The site on this Fido domain-containing protein posed a problem of mixed chemistry. Its largely helical surface set tryptophan, tyrosine and aliphatic side chains among acids and lysines, so a binder had to cover nonpolar patches while accommodating charges of both signs.

Target sequence: MNIPFLFAGIDRLKSCLDSLRPLPEHTVRTLHEQQVLEWTYHSNAIEGNTLTLKETKVVLEGITIGGKPLREHFEVINHKEAIDYVEAIVQSQDALSEWQIKSIHHLVLKNIDDRNAGQYRQENVVIAGAEHVPPDFIKVPEAMAALMDWYSRSINLHPMECAARLHVDFVGIHPFVDGNGRTSRLLMNFELMRRGFLPVIIPVERRLGYYDALDTAHTRGDYSPFIDLVAGLEQTALERYLRIIQGSKDA

Starting design, a 65-residue minibinder and the first baseline: NELLEIVEKLHFKMVEGYVLAKDAVQNFSKLSKEEKEKLKKKVFEFFKGIEKSLQKLDKAIRKAQ

Here is the predicted structure of the unmutated complex.
């Protein structure tokens, strides 16, 4: 796929969406509710959560699913809260900081692993099935500071590229003992949303291709497969959103 | 260091409080009277936790003098 051509297409779709503002209020609210549900389900499912989409909806409504672990219920509740916090950061227009990254991770793991929620790892880890080896834990604070410095200077990158690279480089550092995948997807979508784009939802059915694209970036420095994945998903999301919005306005 | 740890934990509590408050405001009209009372108790307990963290911070600052 020609990435600059794909970005141009995405920019045209976003411009079309922007030209339709203000958007129909009820339609936007229901699209947001569906987006929160799908984002929560898929991101947890990628990490091994066994709740179905319908069960995830029920848990978000405050109901416990019999036969499923309490941990998986907290993963759903926590992810919704992390989305709420990401939306708050976007609305405040604050610059992303390490404190906010730690806060997102704290929300992801609170009541699951309170000792590690929001705390960089103090031990070395491996990523099962990956060739990439994360940095020594002693180097994690330095690596995270360097990531934030890169991010602060990244204003001239296309939003899709910036968001994709933020995700890839964050998860390559693997700064926490657990919750890195969910946190990285929340950070990617923070960047997309603050730039006026829709959040990207990586379907659990695409999990193997997603992992392969990450490993290619980490081991070969080739971000193109991951950028192509994320940009393709954003394009599909924008096309669907516009179709629904146009249908509401054309009634 | 002890001061930084206390500040980080207080920050995490403030983030949790924001999320609780946002959810409560958005859904308050949909709650029963009983659910509203449970929510009020959750909010009160949250603020008691913040007060304790502020007391720890004050003691740590005085100790560092």
């Amino acid at each position: 796929m020609n990435i600059p051509f794909l970005f141009a297409g995405i920019d045209r779709l976003k411009s079309c969406l922007d030209s339709l503002r203000p958007l129909p209020e009820h339609t936007v609210r229901t699209l947001h509710e569906q987006q929160v549900l799908e984002w929560t389900y898929h991101s947890n499912a990628i990490e091994g959560n066994t709740l179905t989409l319908k069960e995830t909806k029920v848990v978000l409504e405050g109901i416990t699913i019999g036969g499923k672990p309490l941990r998986e219920h907290f993963e759903v509740i926590n992810h919704k809260e992390a989305i709420d916090y990401v939306e708050a950061i976007v609305q405040s227009q604050d610059a992303l900081s390490e404190w906010q990254i730690k806060s997102i991770h704290h929300l992801v793991l609170k009541n699951i692993d309170d000792r590690n929620a929001g705390q960089y790892r103090q031990e070395n880890v491996v990523i099962a099935g990956a060739e990439h080896v994360p940095p020594d834990f002693i180097k994690v604070p330095e690596a995270m500071a360097a990531l934030m410095d890169w991010y602060s200077r990244s204003i001239n990158l296309h939003p899709m590229e910036c968001a994709a690279r933020l995700h890839v480089d964050f998860v390559g550092i693997h700064p926490f003992v657990d919750g890195n995948g969910r946190t990285s997807r929340l950070l990617m979508n923070f960047e997309l949303m603050r730039r006026g784009f829709l959040p990207v939802i990586i379907p659990v059915e695409r999990r193997l291709g997603y992992y392969d694209a990450l490993d290619t970036a980490h081991t070969r420095g080739d971000y193109s497969p991951f950028i192509d994945l994320v940009a393709g998903l954003e394009q599909t999301a924008l096309e669907r959103y516009l179709r629904i919005i146009q249908g509401s306005k054309d009634a | 260091n002890e001061l930084l740890e206390i500040v980080e934990k207080l920050h995490f509590k403030m983030v949790e409080g924001y999320v609780l408050a946002k959810d409560a405001v958005q859904n308050f009209s949909k709650l029963s009277k009983e659910e509203k009372e449970k929510l009020k108790k959750k909010v009160f307990e949250f603020f008691k936790g913040i007060e304790k963290s502020l007391q720890k911070l004050d003691k740590a600052i005085r100790k560092a003098q």

Every structure and effect on binding here was a computational estimate, presumably reasonable but never measured.

## Mutant 1: position 22

The replacement p.Lys22Arg altered a residue in the binder's first helix that formed a salt bridge with target Glu87. The resulting mutant was predicted to bind about as tightly as the baseline, which stayed in place. Arginine lost the bridge but lay against target Ala88 and hydrogen-bonded to Gln91, perhaps an even trade.

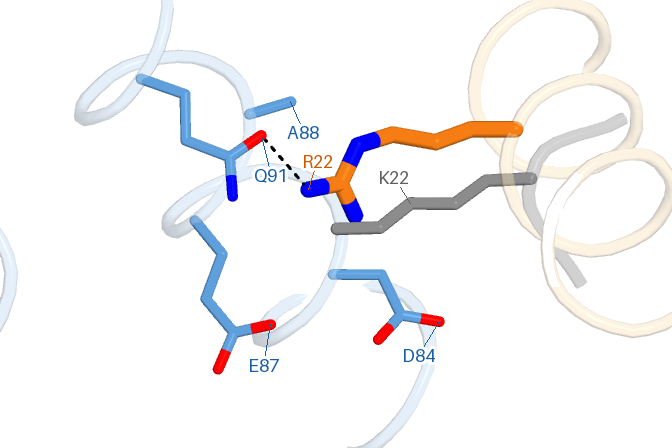
Binder p.Lys22Arg, old side chain gray and new orange, with target Asp84, Glu87, Ala88 and Gln91 in blue. Throughout, dashed lines are the polar contacts of just the one model drawn; the text goes by what most predictions agree on, which may be fewer bonds.

## Mutant 2: position 12

In the first helix, p.Phe12Leu removed a ring that rested against target Lys102, Ser103, His106 and Gly118. Following this replacement, the target was expected to be bound less well than by the baseline, which was retained. No reliable pose emerged. Leucine is also hydrophobic, so the ring's size and flat shape probably mattered.

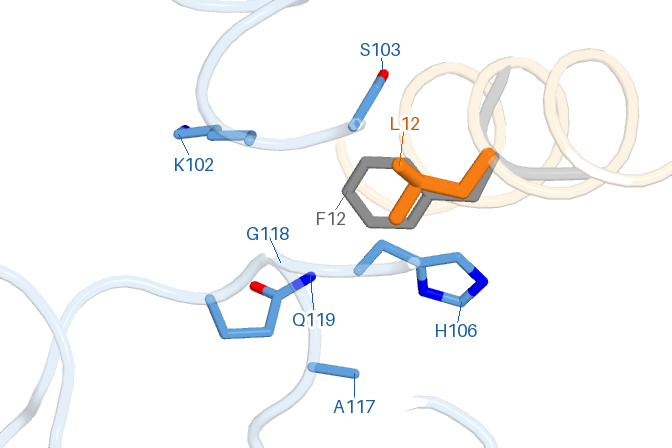
Binder p.Phe12Leu, laid onto the baseline's pose, near target Lys102, Ser103, His106 and Gly118.

## Mutant 3: positions 12 and 18

Here p.Phe12Asp put an acid in place of the same ring, while p.Tyr18Phe took the hydroxyl from a first-helix residue touching target Ala88. The predicted binding outlook was negative, and neither was kept. The mutant could not be placed confidently. Losing the Phe12 ring was a plausible cause, leaving the effect at position 18 unknown.

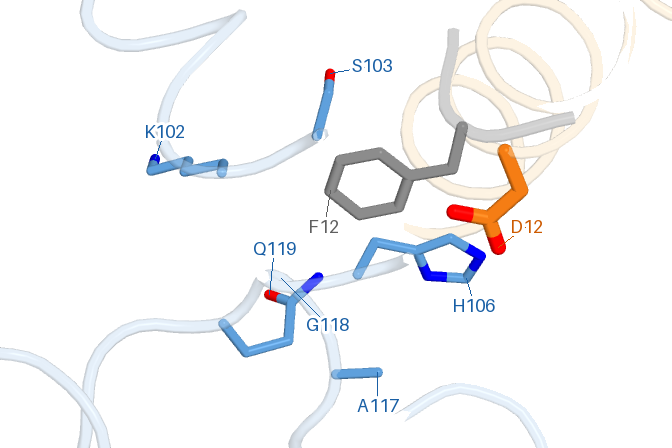
Binder p.Phe12Asp among target Lys102, Ser103, His106 and Gly118.

## Mutant 4: position 12

With p.Phe12Ser, a small polar side chain replaced the ring lying against target His106 and its neighbors. The result was a looser predicted binder than the baseline and was set aside. Its pose was uncertain; serine presumably covered too little of that surface.

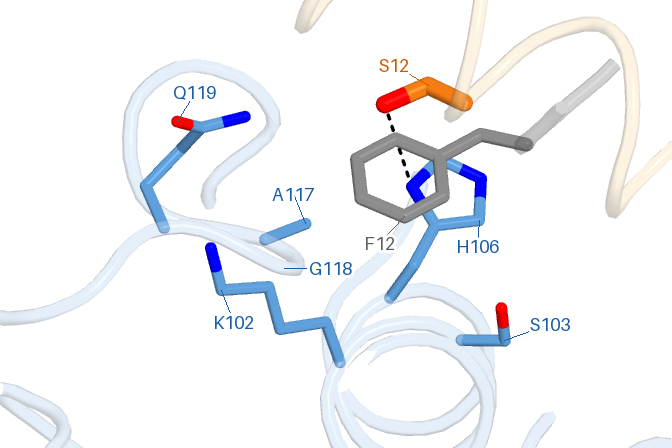
Binder p.Phe12Ser beside target Lys102, Ser103, His106 and Gly118.

## Mutant 5: positions 16 and 19

This mutant combined p.Glu16Arg and p.Val19Ala in the first helix. Glu16 had hydrogen-bonded to target His106 and leaned on Lys110, while Val19 touched target Glu81. After these replacements, computed binding was weaker, so the baseline stood. No dependable pose was found. Arginine may have repelled Lys110, or alanine may have left a gap, but the effects could not be separated.

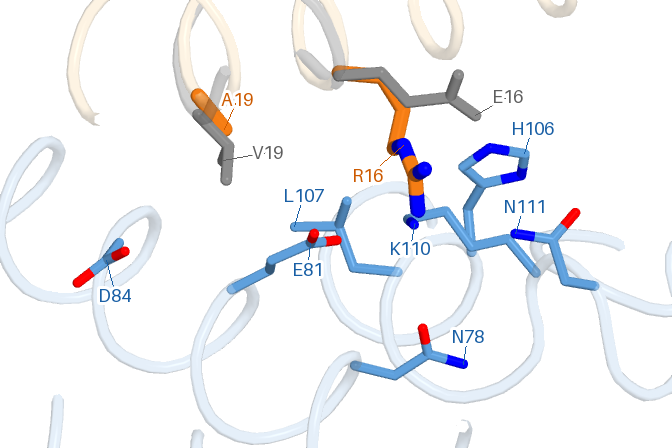
Binder p.Glu16Arg and p.Val19Ala, overlaid on the baseline's pose, with target Glu81, His106 and Lys110.

## Mutant 6: positions 12 and 18

The pair p.Phe12Pro and p.Tyr18Gln removed the binder's rings beside target His106 and Ala88, respectively. The modelled outlook for binding was unfavorable, and both were dropped. The binder's placement was unresolved. Proline lacks an aromatic ring and tends to disrupt helices, though glutamine might also have contributed.

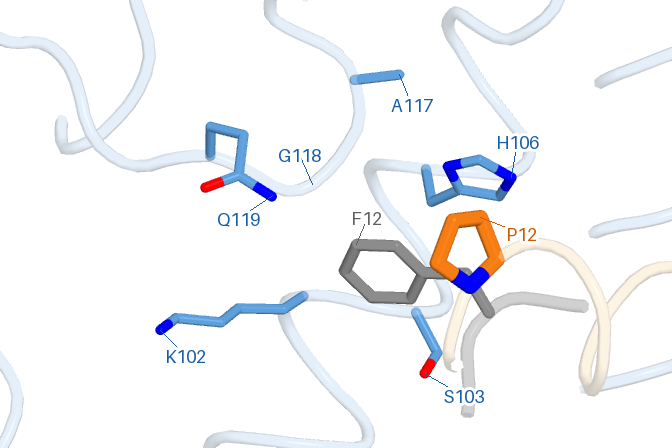
Binder p.Phe12Pro, superimposed on the baseline's pose, near target Lys102, Ser103, His106 and Gly118.

## Mutant 7: position 11

The replacement p.His11Gln changed a first-helix residue that touched target Trp99 and hydrogen-bonded to Ser103. This mutant was predicted to bind more tightly and became the baseline. Glutamine kept both interactions and added a hydrogen bond to the Trp99 backbone, which its flexible amide may have reached more easily than a rigid ring could. Binder Lys22 also settled against target Asp84.

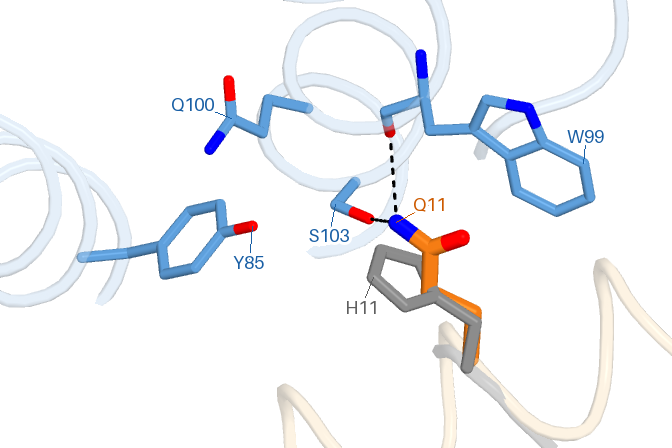
Binder p.His11Gln with target Tyr85, Trp99, Gln100 and Ser103.

## Mutant 8: position 39

In the second helix, p.Leu39Ile altered a residue with no persistent target contact. The target was expected to be bound about as well as before, and the baseline was unchanged. Isoleucine also stayed off the interface, which probably explained the indifference.

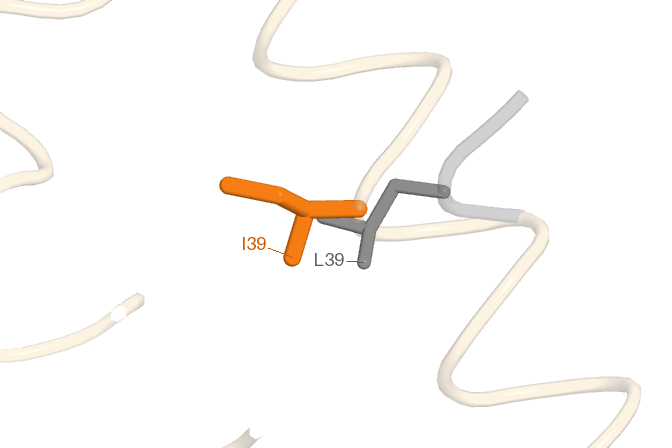
Binder p.Leu39Ile, with no target residue close enough to draw.

## Mutant 9: positions 20 and 28

This mutant paired p.Leu20Met in the first helix with p.Phe28Asn in the connecting loop. Neither original residue touched the target consistently. The predicted binding outlook was strongly positive, and both were carried into the new baseline.

Neither new residue made a steady contact, but the pose shifted. Binder Tyr18 gained packing against target Tyr85, while binder Glu8 left target Trp99 and binder Lys22 lost its bridge to target Glu87. Binder Lys22 and Asp23 also approached like charges, target Lys80 and Glu81. These contacts did not explain so large a gain. A change in how the binder's helices sat together was possible, and neither replacement could be credited alone.

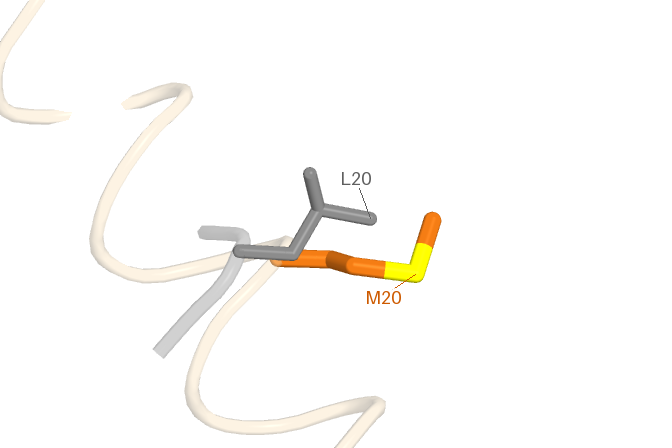
Binder p.Leu20Met, with no target residue near enough to show.

## Mutant 10: position 55

The replacement p.Gln55Asn shortened a second-helix side chain resting on target Trp99. The resulting binder was modelled as looser than the baseline and was not kept. Asparagine only grazed Trp99, binder Phe44 lost target Tyr85 and Ile89, and binder Lys48 lost its packing on target Asp94. A wider loosening of the second helix may have been responsible, though why this replacement should cause it was unclear.

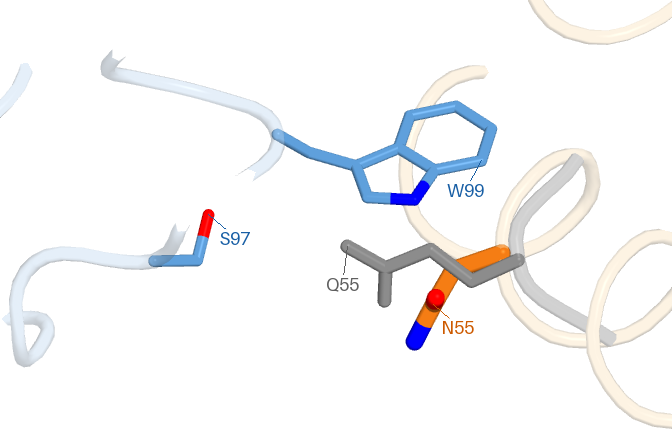
Binder p.Gln55Asn beside target Ser97 and Trp99.

## Mutant 11: positions 8 and 12

Here p.Glu8His accompanied p.Phe12His in the first helix. Glu8 had formed a salt bridge with target Lys102 and a hydrogen bond to Gln119, while Phe12 lay against target Lys102, Ser103, His106 and Gly118. Following these replacements, predicted binding fell, and the baseline remained.

His8 merely brushed target Trp99 and Lys102. His12 kept target His106 and Gly118, hydrogen-bonding to the latter's backbone, but lost Lys102 and Ser103. The missing salt bridge, the smaller and more polar ring, or both could have accounted for the decline.

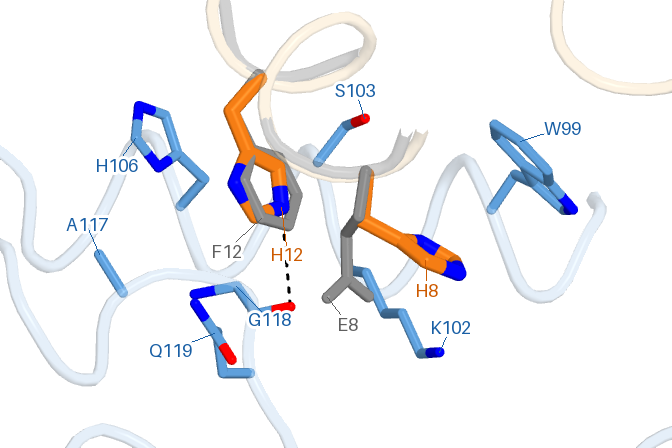
Binder p.Glu8His and p.Phe12His with target Lys102, His106, Gly118 and Gln119.

## Mutant 12: positions 26 and 33

The replacements p.Gln26Glu and p.Lys33Glu introduced an acid into each helix. Gln26 had no regular target contact, and Lys33 sat near the like charge of target Arg29. The computed binding outlook was neutral, so neither was adopted. Glu26 stayed clear and Glu33 scarcely reached Arg29, suggesting that this peripheral charge mattered little.

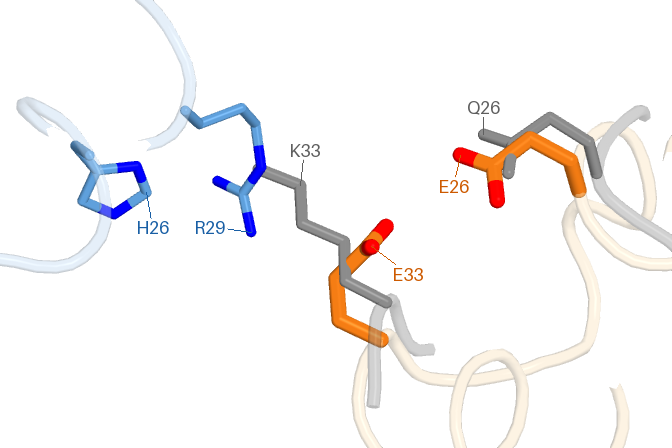
Binder p.Gln26Glu and p.Lys33Glu with target His26 and Arg29.

## Mutant 13: position 58

With p.Asp58Asn, a second-helix residue lying against target Trp99 lost its charge. The mutant was predicted to bind about as tightly as the baseline, which was retained. Asparagine preserved the contact, so shape probably counted for more than charge here.

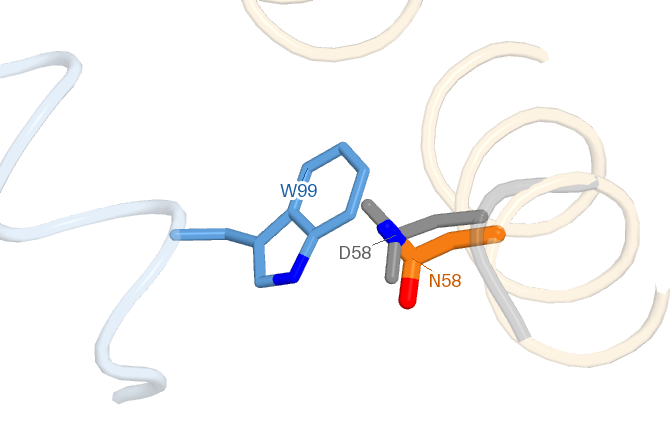
Binder p.Asp58Asn next to target Trp99.

## Mutant 14: positions 15 and 19

The pair p.Val15Phe and p.Val19Arg enlarged two first-helix residues. Val15 had nestled against target Tyr85, Ser103 and Leu107, and Val19 against target Glu81 and Leu107. After these replacements, the target was expected to be bound far less well, and both were discarded. No credible pose was obtained. Either bulky side chain could have crowded the surface around Leu107.

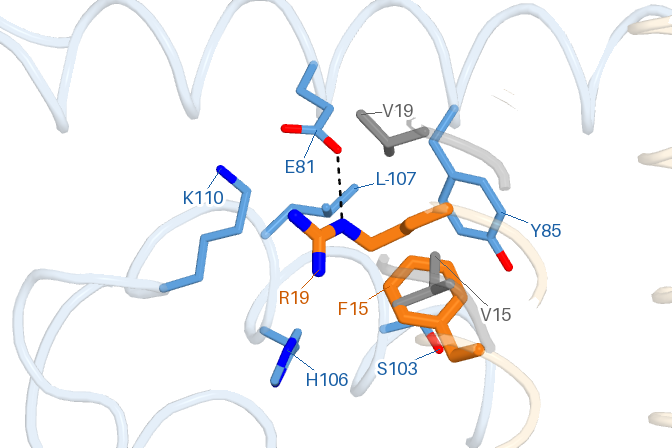
Binder p.Val15Phe and p.Val19Arg with target Glu81, Tyr85, Ser103 and Leu107.

## Mutant 15: position 55

The replacement p.Gln55Asp put a short acid where glutamine had touched target Trp99. The predicted binding outlook was roughly neutral, and the baseline held. Aspartate kept that contact, so length alone could not explain the earlier asparagine result.

Elsewhere, gains and losses apparently balanced. Binder Gln11, Phe44 and Lys48 gained contacts with target Tyr85, Gln91 and Ser92, respectively, while binder Tyr18 and Phe44 left Tyr85 and binder Val15 left target Ser103.

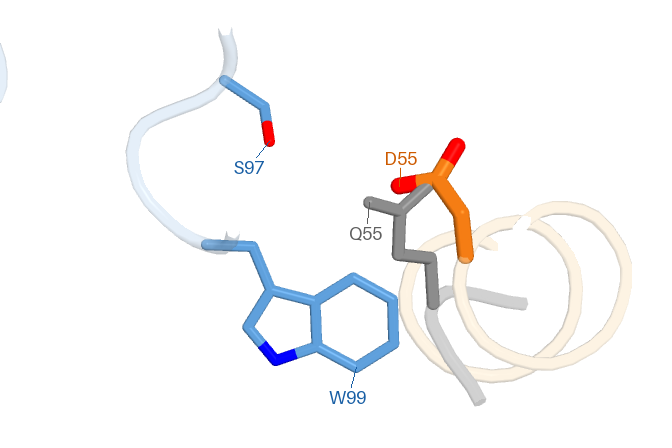
Binder p.Gln55Asp near target Ser97 and Trp99.

## The resulting design and its interface

The best design was mutant 9, carrying p.His11Gln, p.Leu20Met and p.Phe28Asn. It had a confidently modelled interface and was predicted to bind far better than the starting design.

Final sequence: NELLEIVEKLQFKMVEGYVMAKDAVQNNSKLSKEEKEKLKKKVFEFFKGIEKSLQKLDKAIRKAQ

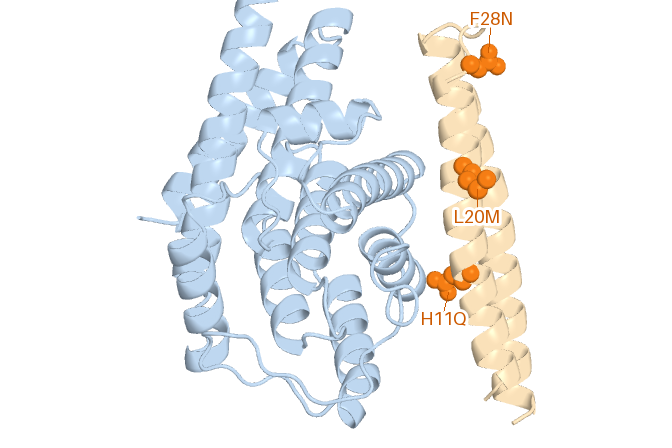
The final complex, target pale blue and binder pale orange, with side chains that differ from the start as orange spheres.

The predictions favored phenylalanine at binder position 12, against target Lys102, Ser103, His106 and Gly118, and glutamine at 11, hydrogen-bonding to target Ser103 and the Trp99 backbone. They also supported compact valines at 15 and 19 near target Leu107, and glutamates at 8 and 16 beside target Lys102 and His106, although these were only changed in pairs. Away from the interface, Met20 and Asn28 were favored together.

Binder Val7, Leu54, Gln55 and Asp58 covered target Trp99, with aspartate tolerated at 55 and asparagine at 58. Binder Tyr18 and Phe44 lay on target Tyr85, while binder Lys22 and Lys48 formed salt bridges with target Asp84 and Asp94. Of these four, only position 22 was varied alone, and it tolerated arginine in the starting design.

The predictions argued against smaller or polar residues at 12, asparagine at 55, added bulk at 15 and 19 together, and the combinations that removed the acid at 8 or 16.